# Designing a nanobody against PaREP6

The target is PaREP6, from Thermoproteota.

Target sequence: MEEVVEAFEEGRRVRREWADWEFINSLPPKLRAALKYYVETGDIYVASRIAGLSVDEFNELRIRARVPSVT

Starting nanobody, numbered sequentially along the chain: EVQLVESGGGVVQPGGSLRLSCVASRIDDEIWMIAWYRQTPGNQRDWLATIFSNGVTEYADSVKGRFTVSRDNAKNTVYLQMNSLRPEDTALYYCRDLTTGYWGQGTLVTVSS

Backbone model:
């Protein structure tokens, strides 16, 4: 139980650290919110729905934002 | 690398219309997202509208109902149709490829009474 929480928190820390925040903060509001959600949760399915994008389209945006796919 | 060129800016009277164009040197037909922004002196660029590769569009509340974004795939061109223009719409207008983050050079719109 503690090990799962530590892994989740480590994934979030890595995503926060690597993310290109200047790019993310300059995006249209819906896309910005979706990437921020992904940074906090690692949940690509929900993040892509927030963005109104397919998973593939969201992945292109995530890569440009330099957010790693660590969960 | 994507190069973007905006055009169609000019001087119009309040209530008038303009159509801006954004010509891309290359757009990936499978995945692309083009957005329009505008900037007044001393301020950040404000998002106005987005068009996605599947044709879905989104608009900022400030321009909804007055501005329409569209695309001509054969010409690799995205348009911003601006109607019912107001003096507060005076700005430098930019298009941006959201998948690469690249900006165009901008085209000036002046709405003057």
């Amino acid at each position: 139980m503690e090990e799962v929480v530590e892994a989740f928190e480590e994934g979030r820390r890595v995503r926060r650290e690597w993310a290109d925040w200047e790019f993310i903060n300059s995006l249209p509001p819906k896309l910005r919110a979706a990437l921020k959600y992904y940074v906090e949760t690692g949940d690509i399915y929900v993040a892509s729905r927030i963005a109104g994008l397919s998973v593939d389209e969201f992945n292109e945006l995530r890569i440009r934002a330099r957010v790693p796919s660590v969960t | 690398e994507v190069q973007l060129v905006e055009s169609g800016g000019g001087v119009v009277q309040p209530g008038g219309s303009l159509r801006l164009s954004c010509v891309a040197s290359r757009i990936d037909d499978e995945i692309w997202m083009i957005a329009w922004y505008r900037q007044t002196p001393g301020n950040q660029r404000d998002w106005l509208a987005t068009i996605f590769s599947n044709g879905v569009t989104e608009y900022a509340d400030s321009v909804k109902g007055r501005f329409t974004v569209s695309r001509d795939n054969a010409k690799n061109t995205v348009y911003l149709q601006m109607n019912s223009l107001r003096p507060e719409d005076t700005a430098l207008y930019y298009c941006r490829d959201l998948t690469t983050g690249y900006w165009g050079q901008g085209t000036l719109v002046t709405v003057s009474s």

All structures and effects described here are computed rather than measured, and real binding may differ.

## CDR2 and the loops on either side

Design 1. What is the effect of the CDR2 edit E58D on binding?

Prediction: Positive, relative to the reference (the best design so far, here the start). Binder E58 forms a salt bridge with target K30, which the shorter D58 only grazes. Meanwhile, binder F52 gains contact with target L31, so the benefit may come from CDR2 settling differently. E58D is carried forward.

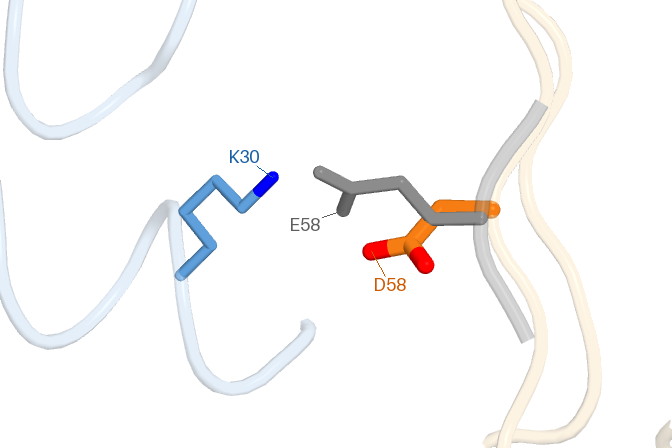
E58D beside target K30, with the old side chain gray, the new one orange and target residues blue. Each close-up shows one of several predicted models, with close polar atoms joined by dashes; the discussion ignores those that don't recur across predictions.

Design 2. Does T100D, in CDR3, give a stronger binder, a weaker binder or no change?

Prediction: A much weaker binder. Binder T100 hydrogen-bonds to target R64 through its backbone. Aspartate might seem a natural partner for arginine, yet no reliable complex emerges, and the contacts do not say why.

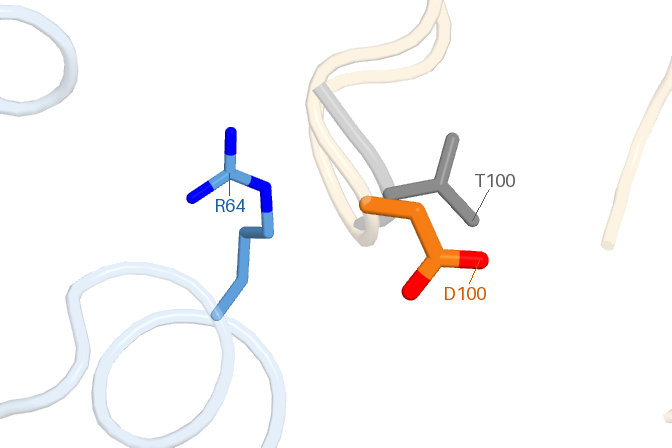
T100D near target R64, laid onto the reference pose.

Design 3. How does the CDR1 variant I31L bind compared with the reference?

Prediction: Far more weakly. Binder I31 rests against D56 and E57 on a target helix, while the leucine variant finds no dependable placement. The two side chains are equal in size, so isoleucine's branch near the backbone may be what matters.

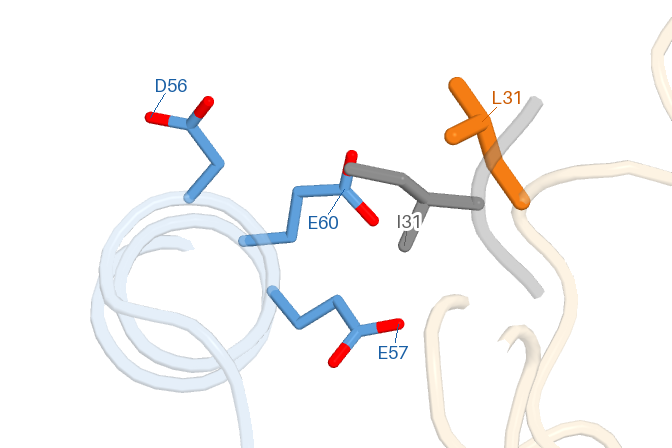
I31L with target D56, E57 and E60.

Design 4. Does D58T + T100I, in CDR2 and CDR3, reduce binding?

Prediction: Yes, sharply. The binder loses a negative charge near target K30 and a hydroxyl near target R64, and its position becomes uncertain. Either edit could be responsible.

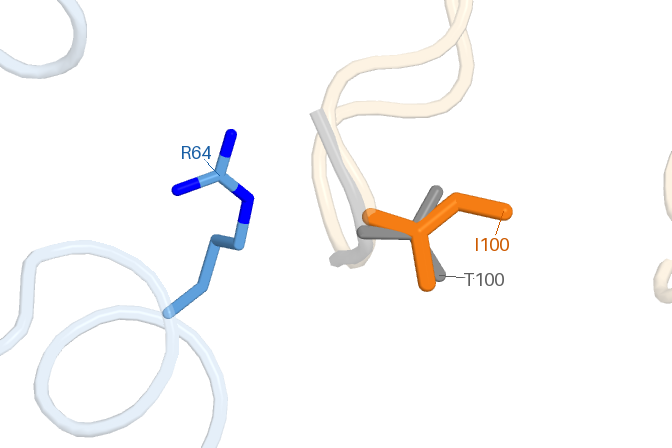
The T100I edit beside target R64.

Design 5. What does I31M + M33H, both in CDR1, do to binding?

Prediction: Negative, and strongly so. In the reference, I31 contacts target D56 and E57, and M33 lies against target L53 and E57. The variant has no convincing pose. Losing the branch at 31 or putting a polar ring at 33 could each disturb this fit.

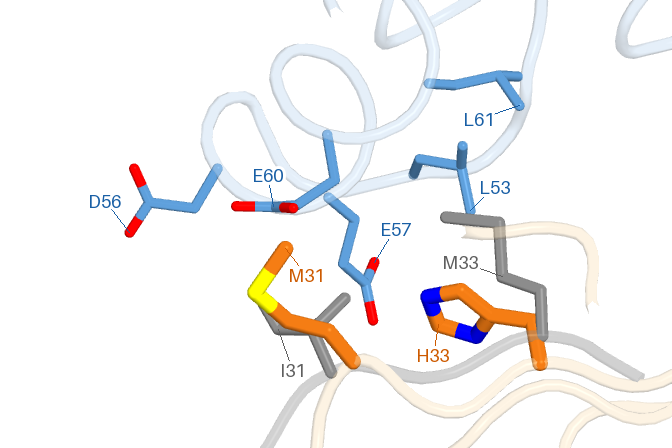
I31M + M33H laid onto the reference pose, with target L53, D56, E57, E60 and L61.

Design 6. Sort I31Y + F52I, in CDR1 and CDR2: stronger binder, weaker binder or no change?

Prediction: A much weaker binder, with no trustworthy pose. Tyrosine adds bulk beside target D56 and E57, while isoleucine removes the binder's ring from target L31 and L53. Crowding and lost hydrophobic contact are both plausible causes.

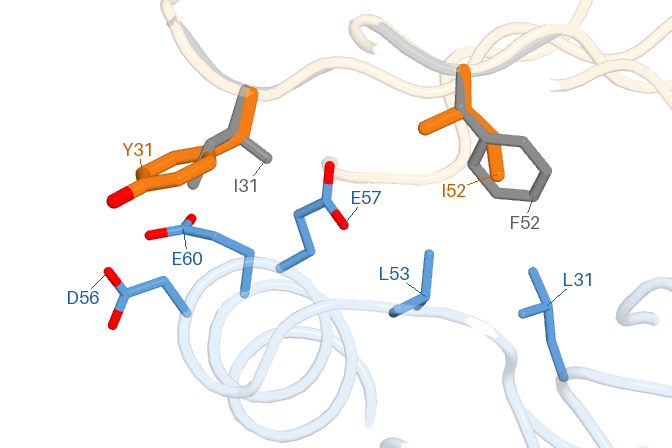
I31Y + F52I laid onto the reference pose, with target L31, L53, D56, E57 and E60.

## CDR3 and its neighbors

Design 7. How does T100K bind compared with the reference?

Prediction: Far more weakly, with no settled pose. Lysine could repel target R64, but aspartate also fares badly here, so charge alone is a poor explanation. The reference's hydrogen bond uses the backbone, which leaves the side chain's role unclear.

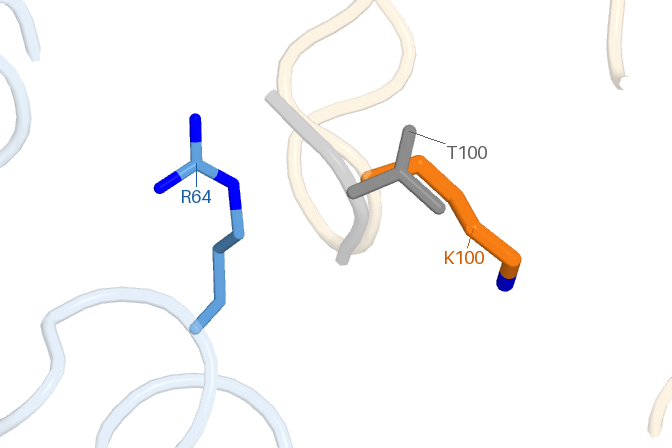
T100K beside target R64.

Design 8. Does the CDR3 edit T99L reduce binding?

Prediction: No, it increases it. Binder T99 only brushes target E60 and R64, whereas L99 nestles against target E60 and L61. The longer, nonpolar side chain probably covers helix surface that threonine cannot reach. T99L joins the reference.

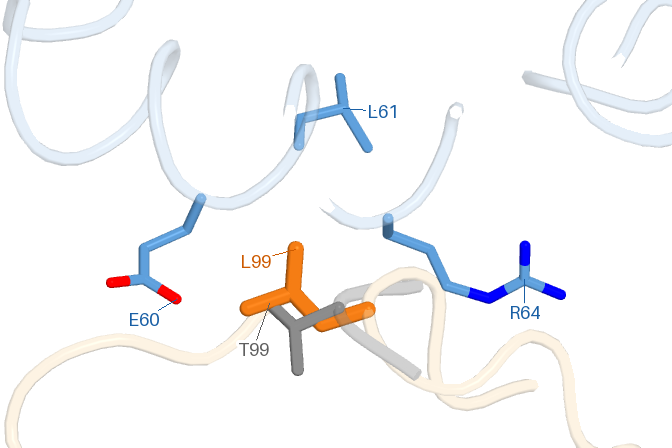
T99L with target E60, L61 and R64.

Design 9. What is the effect of L98T + L99F + G101F, all in CDR3?

Prediction: Strongly negative. In the reference, L98 contacts target P28, L99 contacts target E60 and L61, and G101 skims target F23 and R64. The variant cannot be placed with confidence. It shrinks one hydrophobic side chain and adds two rings, so no single edit can be blamed.

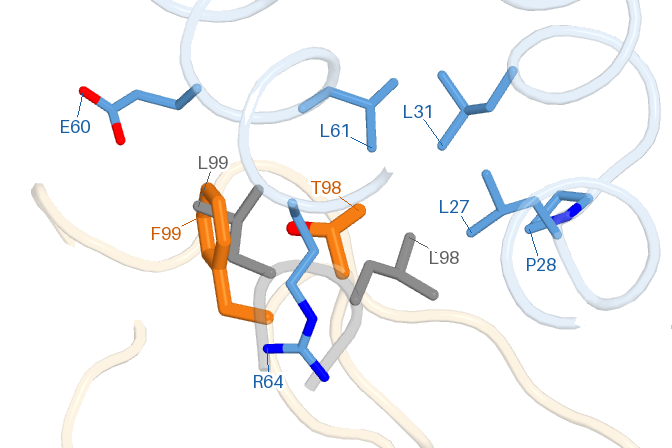
The L98T and L99F edits with target L27, P28, L31, E60, L61 and R64.

Design 10. Is the CDR2 variant F52Y a stronger binder, a weaker binder or unchanged?

Prediction: A much weaker binder. Binder F52 lies against target L31 and L53, and adding a hydroxyl leaves no reliable complex. A polar group may be awkward beside these leucines in this particular design, though the contacts cannot confirm that.

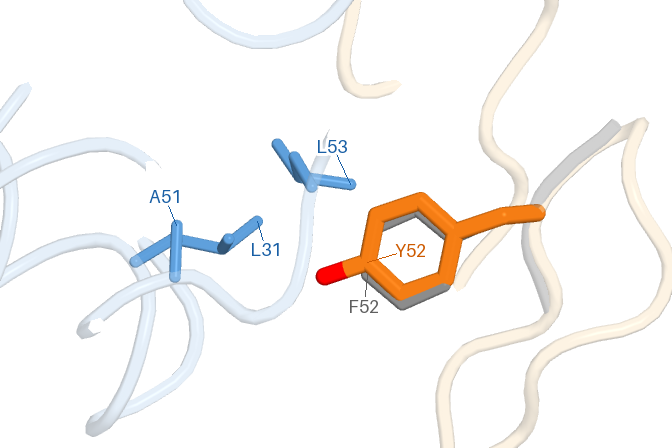
F52Y laid onto the reference pose, with target L31, A51 and L53.

Design 11. How does the CDR3 variant T100R + G101N compare with the reference?

Prediction: It binds more tightly. Binder N101 lies against target F23 and R64, which glycine hardly reaches. R100 gives up the backbone hydrogen bond and only grazes target R64, and binder M33 loses target L53. The new packing at 101 is a plausible source of the gain, but neither edit is tried alone. Both are kept.

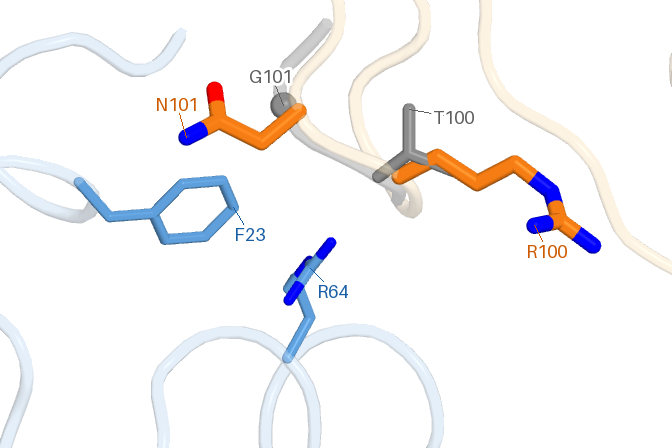
T100R + G101N with target F23 and R64.

Design 12. Does L99F on its own reduce binding?

Prediction: Yes, greatly. Like L99, F99 contacts target E60 and makes a backbone hydrogen bond to target R64, but it loses target L61. Binder I31 also loses target E60, and binder M33 and N54 both lose target E57. The rigid ring seems to unseat the neighboring loops.

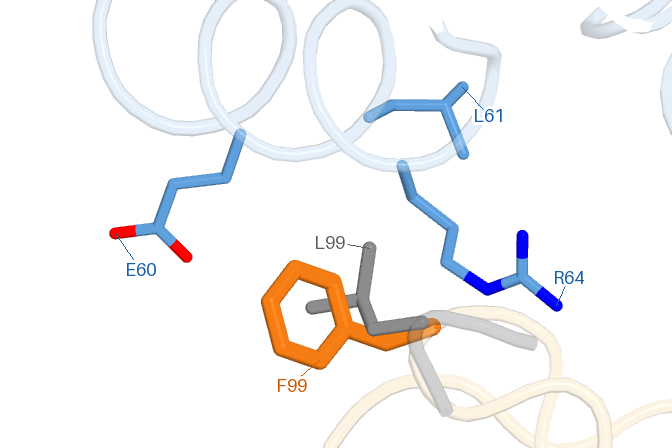
L99F with target E60, L61 and R64.

## Around target E57

Design 13. What is the effect of the CDR2 edit N54K?

Prediction: Positive. Binder N54 hydrogen-bonds to target E57. K54 instead lies along E57 and hydrogen-bonds to target S54, while binder I31 picks up target D56. Lysine's reach and positive charge probably suit this acidic patch, although no salt bridge appears. N54K is carried forward.

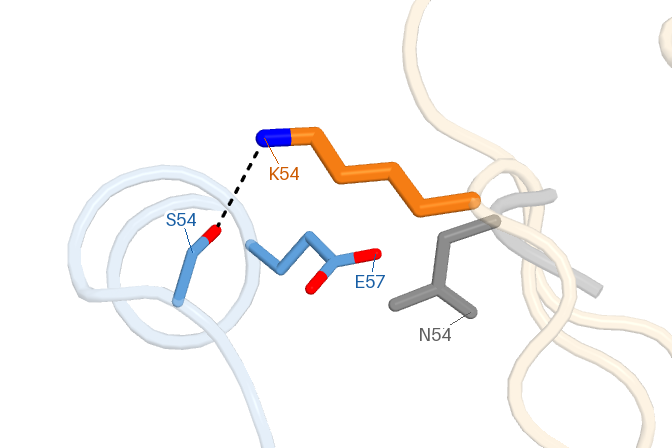
N54K with target S54 and E57.

Design 14. Sort the CDR1 edit M33I: stronger binder, weaker binder or no change?

Prediction: A much weaker binder. Binder M33 reaches target E57 and L61, but I33 makes no lasting contact. Binder K54 also loses its bond to target S54, and a new contact between binder L98 and target L27 does not compensate. Methionine's length and flexibility appear necessary to span the gap.

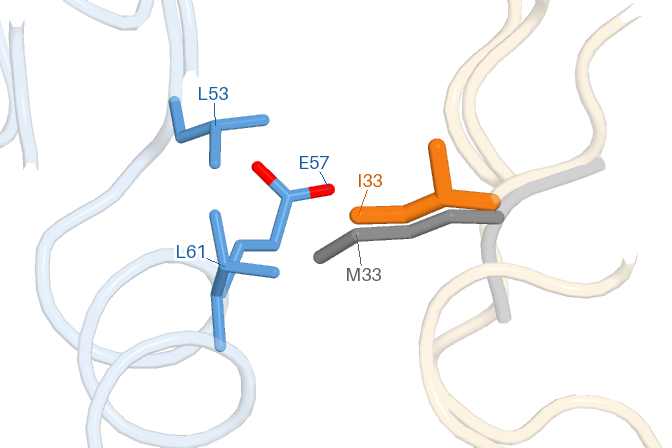
M33I with target L53, E57 and L61.

## Around target F23, S26 and P28

Design 15. How does the CDR3 variant R96G + L99I bind compared with the reference?

Prediction: Far more weakly. Binder R96 hydrogen-bonds to both the side chain and the backbone of target S26, and glycine does neither. I99 still contacts target E60 and L61 but drops the backbone bond to target R64. Binder N101 loses target F23, while binder S53 gains a hydrogen bond to target E57. Removing arginine is the likelier cause, though the pair leaves that open.

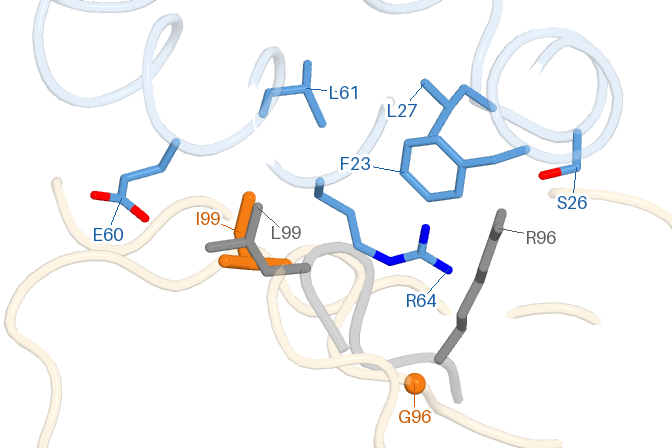
R96G + L99I with target F23, S26, L27, E60, L61 and R64.

Design 16. Does E30R + F52Y + L98I, one edit in each CDR, reduce binding?

Prediction: No, it increases it. Binder position 30 makes no lasting contact before or after. Y52 keeps target L31 and L53, and I98 keeps target P28. Binder M33 trades target L61 for L53, and the hydrogen bonds from binder K54 and L99 to target S54 and R64 disappear.

These contacts do not explain the gain, and no edit can take sole credit. F52Y fares badly in design 10, so its effect apparently depends on the surrounding sequence. All three edits are kept.

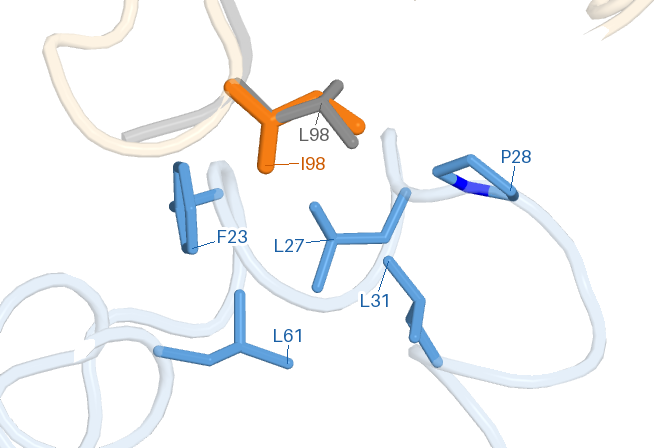
The L98I edit with target F23, L27, P28, L31 and L61.

Design 17. What is the effect of R96M, in CDR3, on binding?

Prediction: Strongly negative. Binder M96 only skims target F23 and S26, and both of arginine's hydrogen bonds to S26 are gone. Methionine is long but lacks a side-chain donor. Together with design 15, this suggests that those bonds anchor the loop.

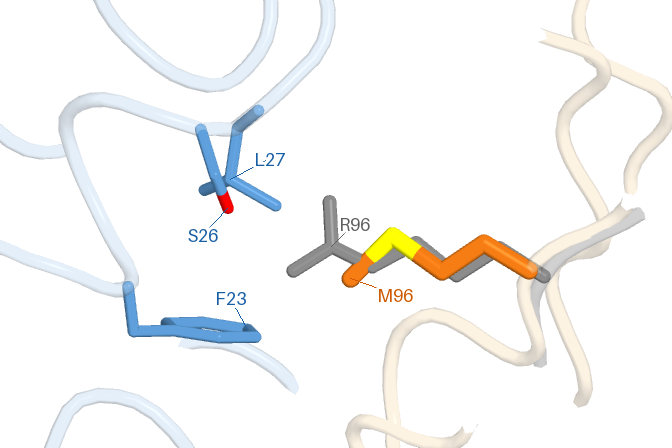
R96M with target F23, S26 and L27.

Design 18. Does the CDR3 edit N101F give a stronger binder, a weaker binder or no change?

Prediction: A much weaker binder. F101 keeps asparagine's contacts with target F23 and R64 and adds target S26, while binder L99 regains its backbone bond to R64. The added contacts do not account for the decline, though a bulky nonpolar ring may suit this partly polar site poorly.

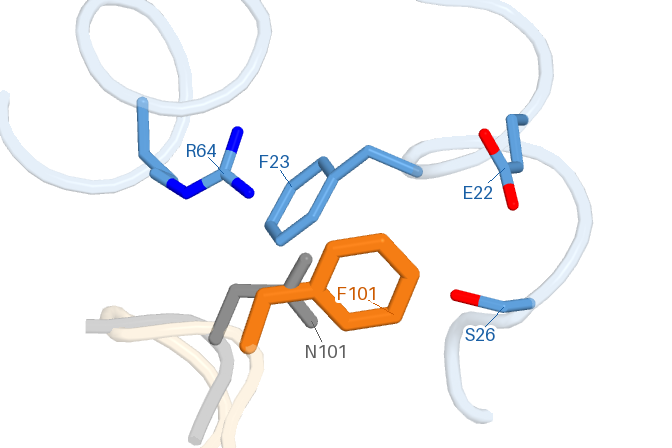
N101F with target E22, F23, S26 and R64.

## The whole interface

Design 16 is the best overall, with a confidently modelled interface and far better predicted binding than the start. It carries E30R + F52Y + N54K + E58D + L98I + T99L + T100R + G101N.

Final sequence: EVQLVESGGGVVQPGGSLRLSCVASRIDDRIWMIAWYRQTPGNQRDWLATIYSKGVTDYADSVKGRFTVSRDNAKNTVYLQMNSLRPEDTALYYCRDILRNYWGQGTLVTVSS

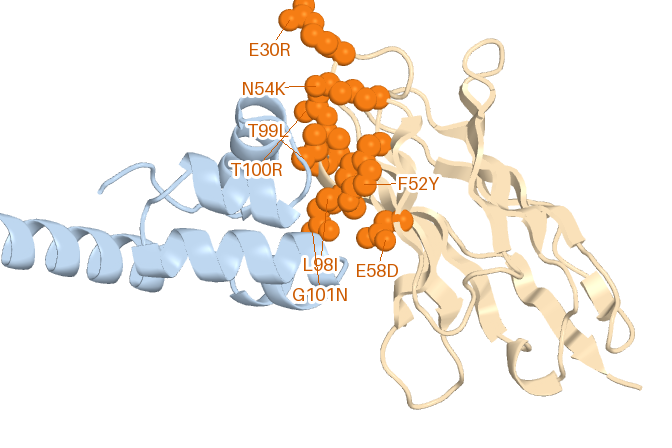
The final complex, with the target pale blue, the binder pale orange and side chains that differ from the start as orange spheres.

Around target S26 and P28, the predictions favor arginine at binder 96 for its hydrogen bonds, and leucine or isoleucine at 98 for packing. Binder framework residues Y37 and W47, never edited, add a hydrogen bond to the S26 backbone and contact with P28 and P29.

Along the target helix from D56 to R64, they favor isoleucine at binder 31, methionine at 33, lysine at 54 and leucine at 99. Asparagine at 101, introduced together with arginine at 100, covers target F23 and R64. An aromatic ring at binder 52 suits target L31 and L53, with tyrosine acceptable only in some sequences. Aspartate at binder 58 forms a salt bridge with target K30 in the final model.

The predictions argue against phenylalanine at binder 99 or 101, aspartate or lysine at 100, and losing the hydrogen bonds at 96. Even the mild-looking I31L and M33I are best avoided, since this surface appears to select for side-chain shape as well as hydrophobicity.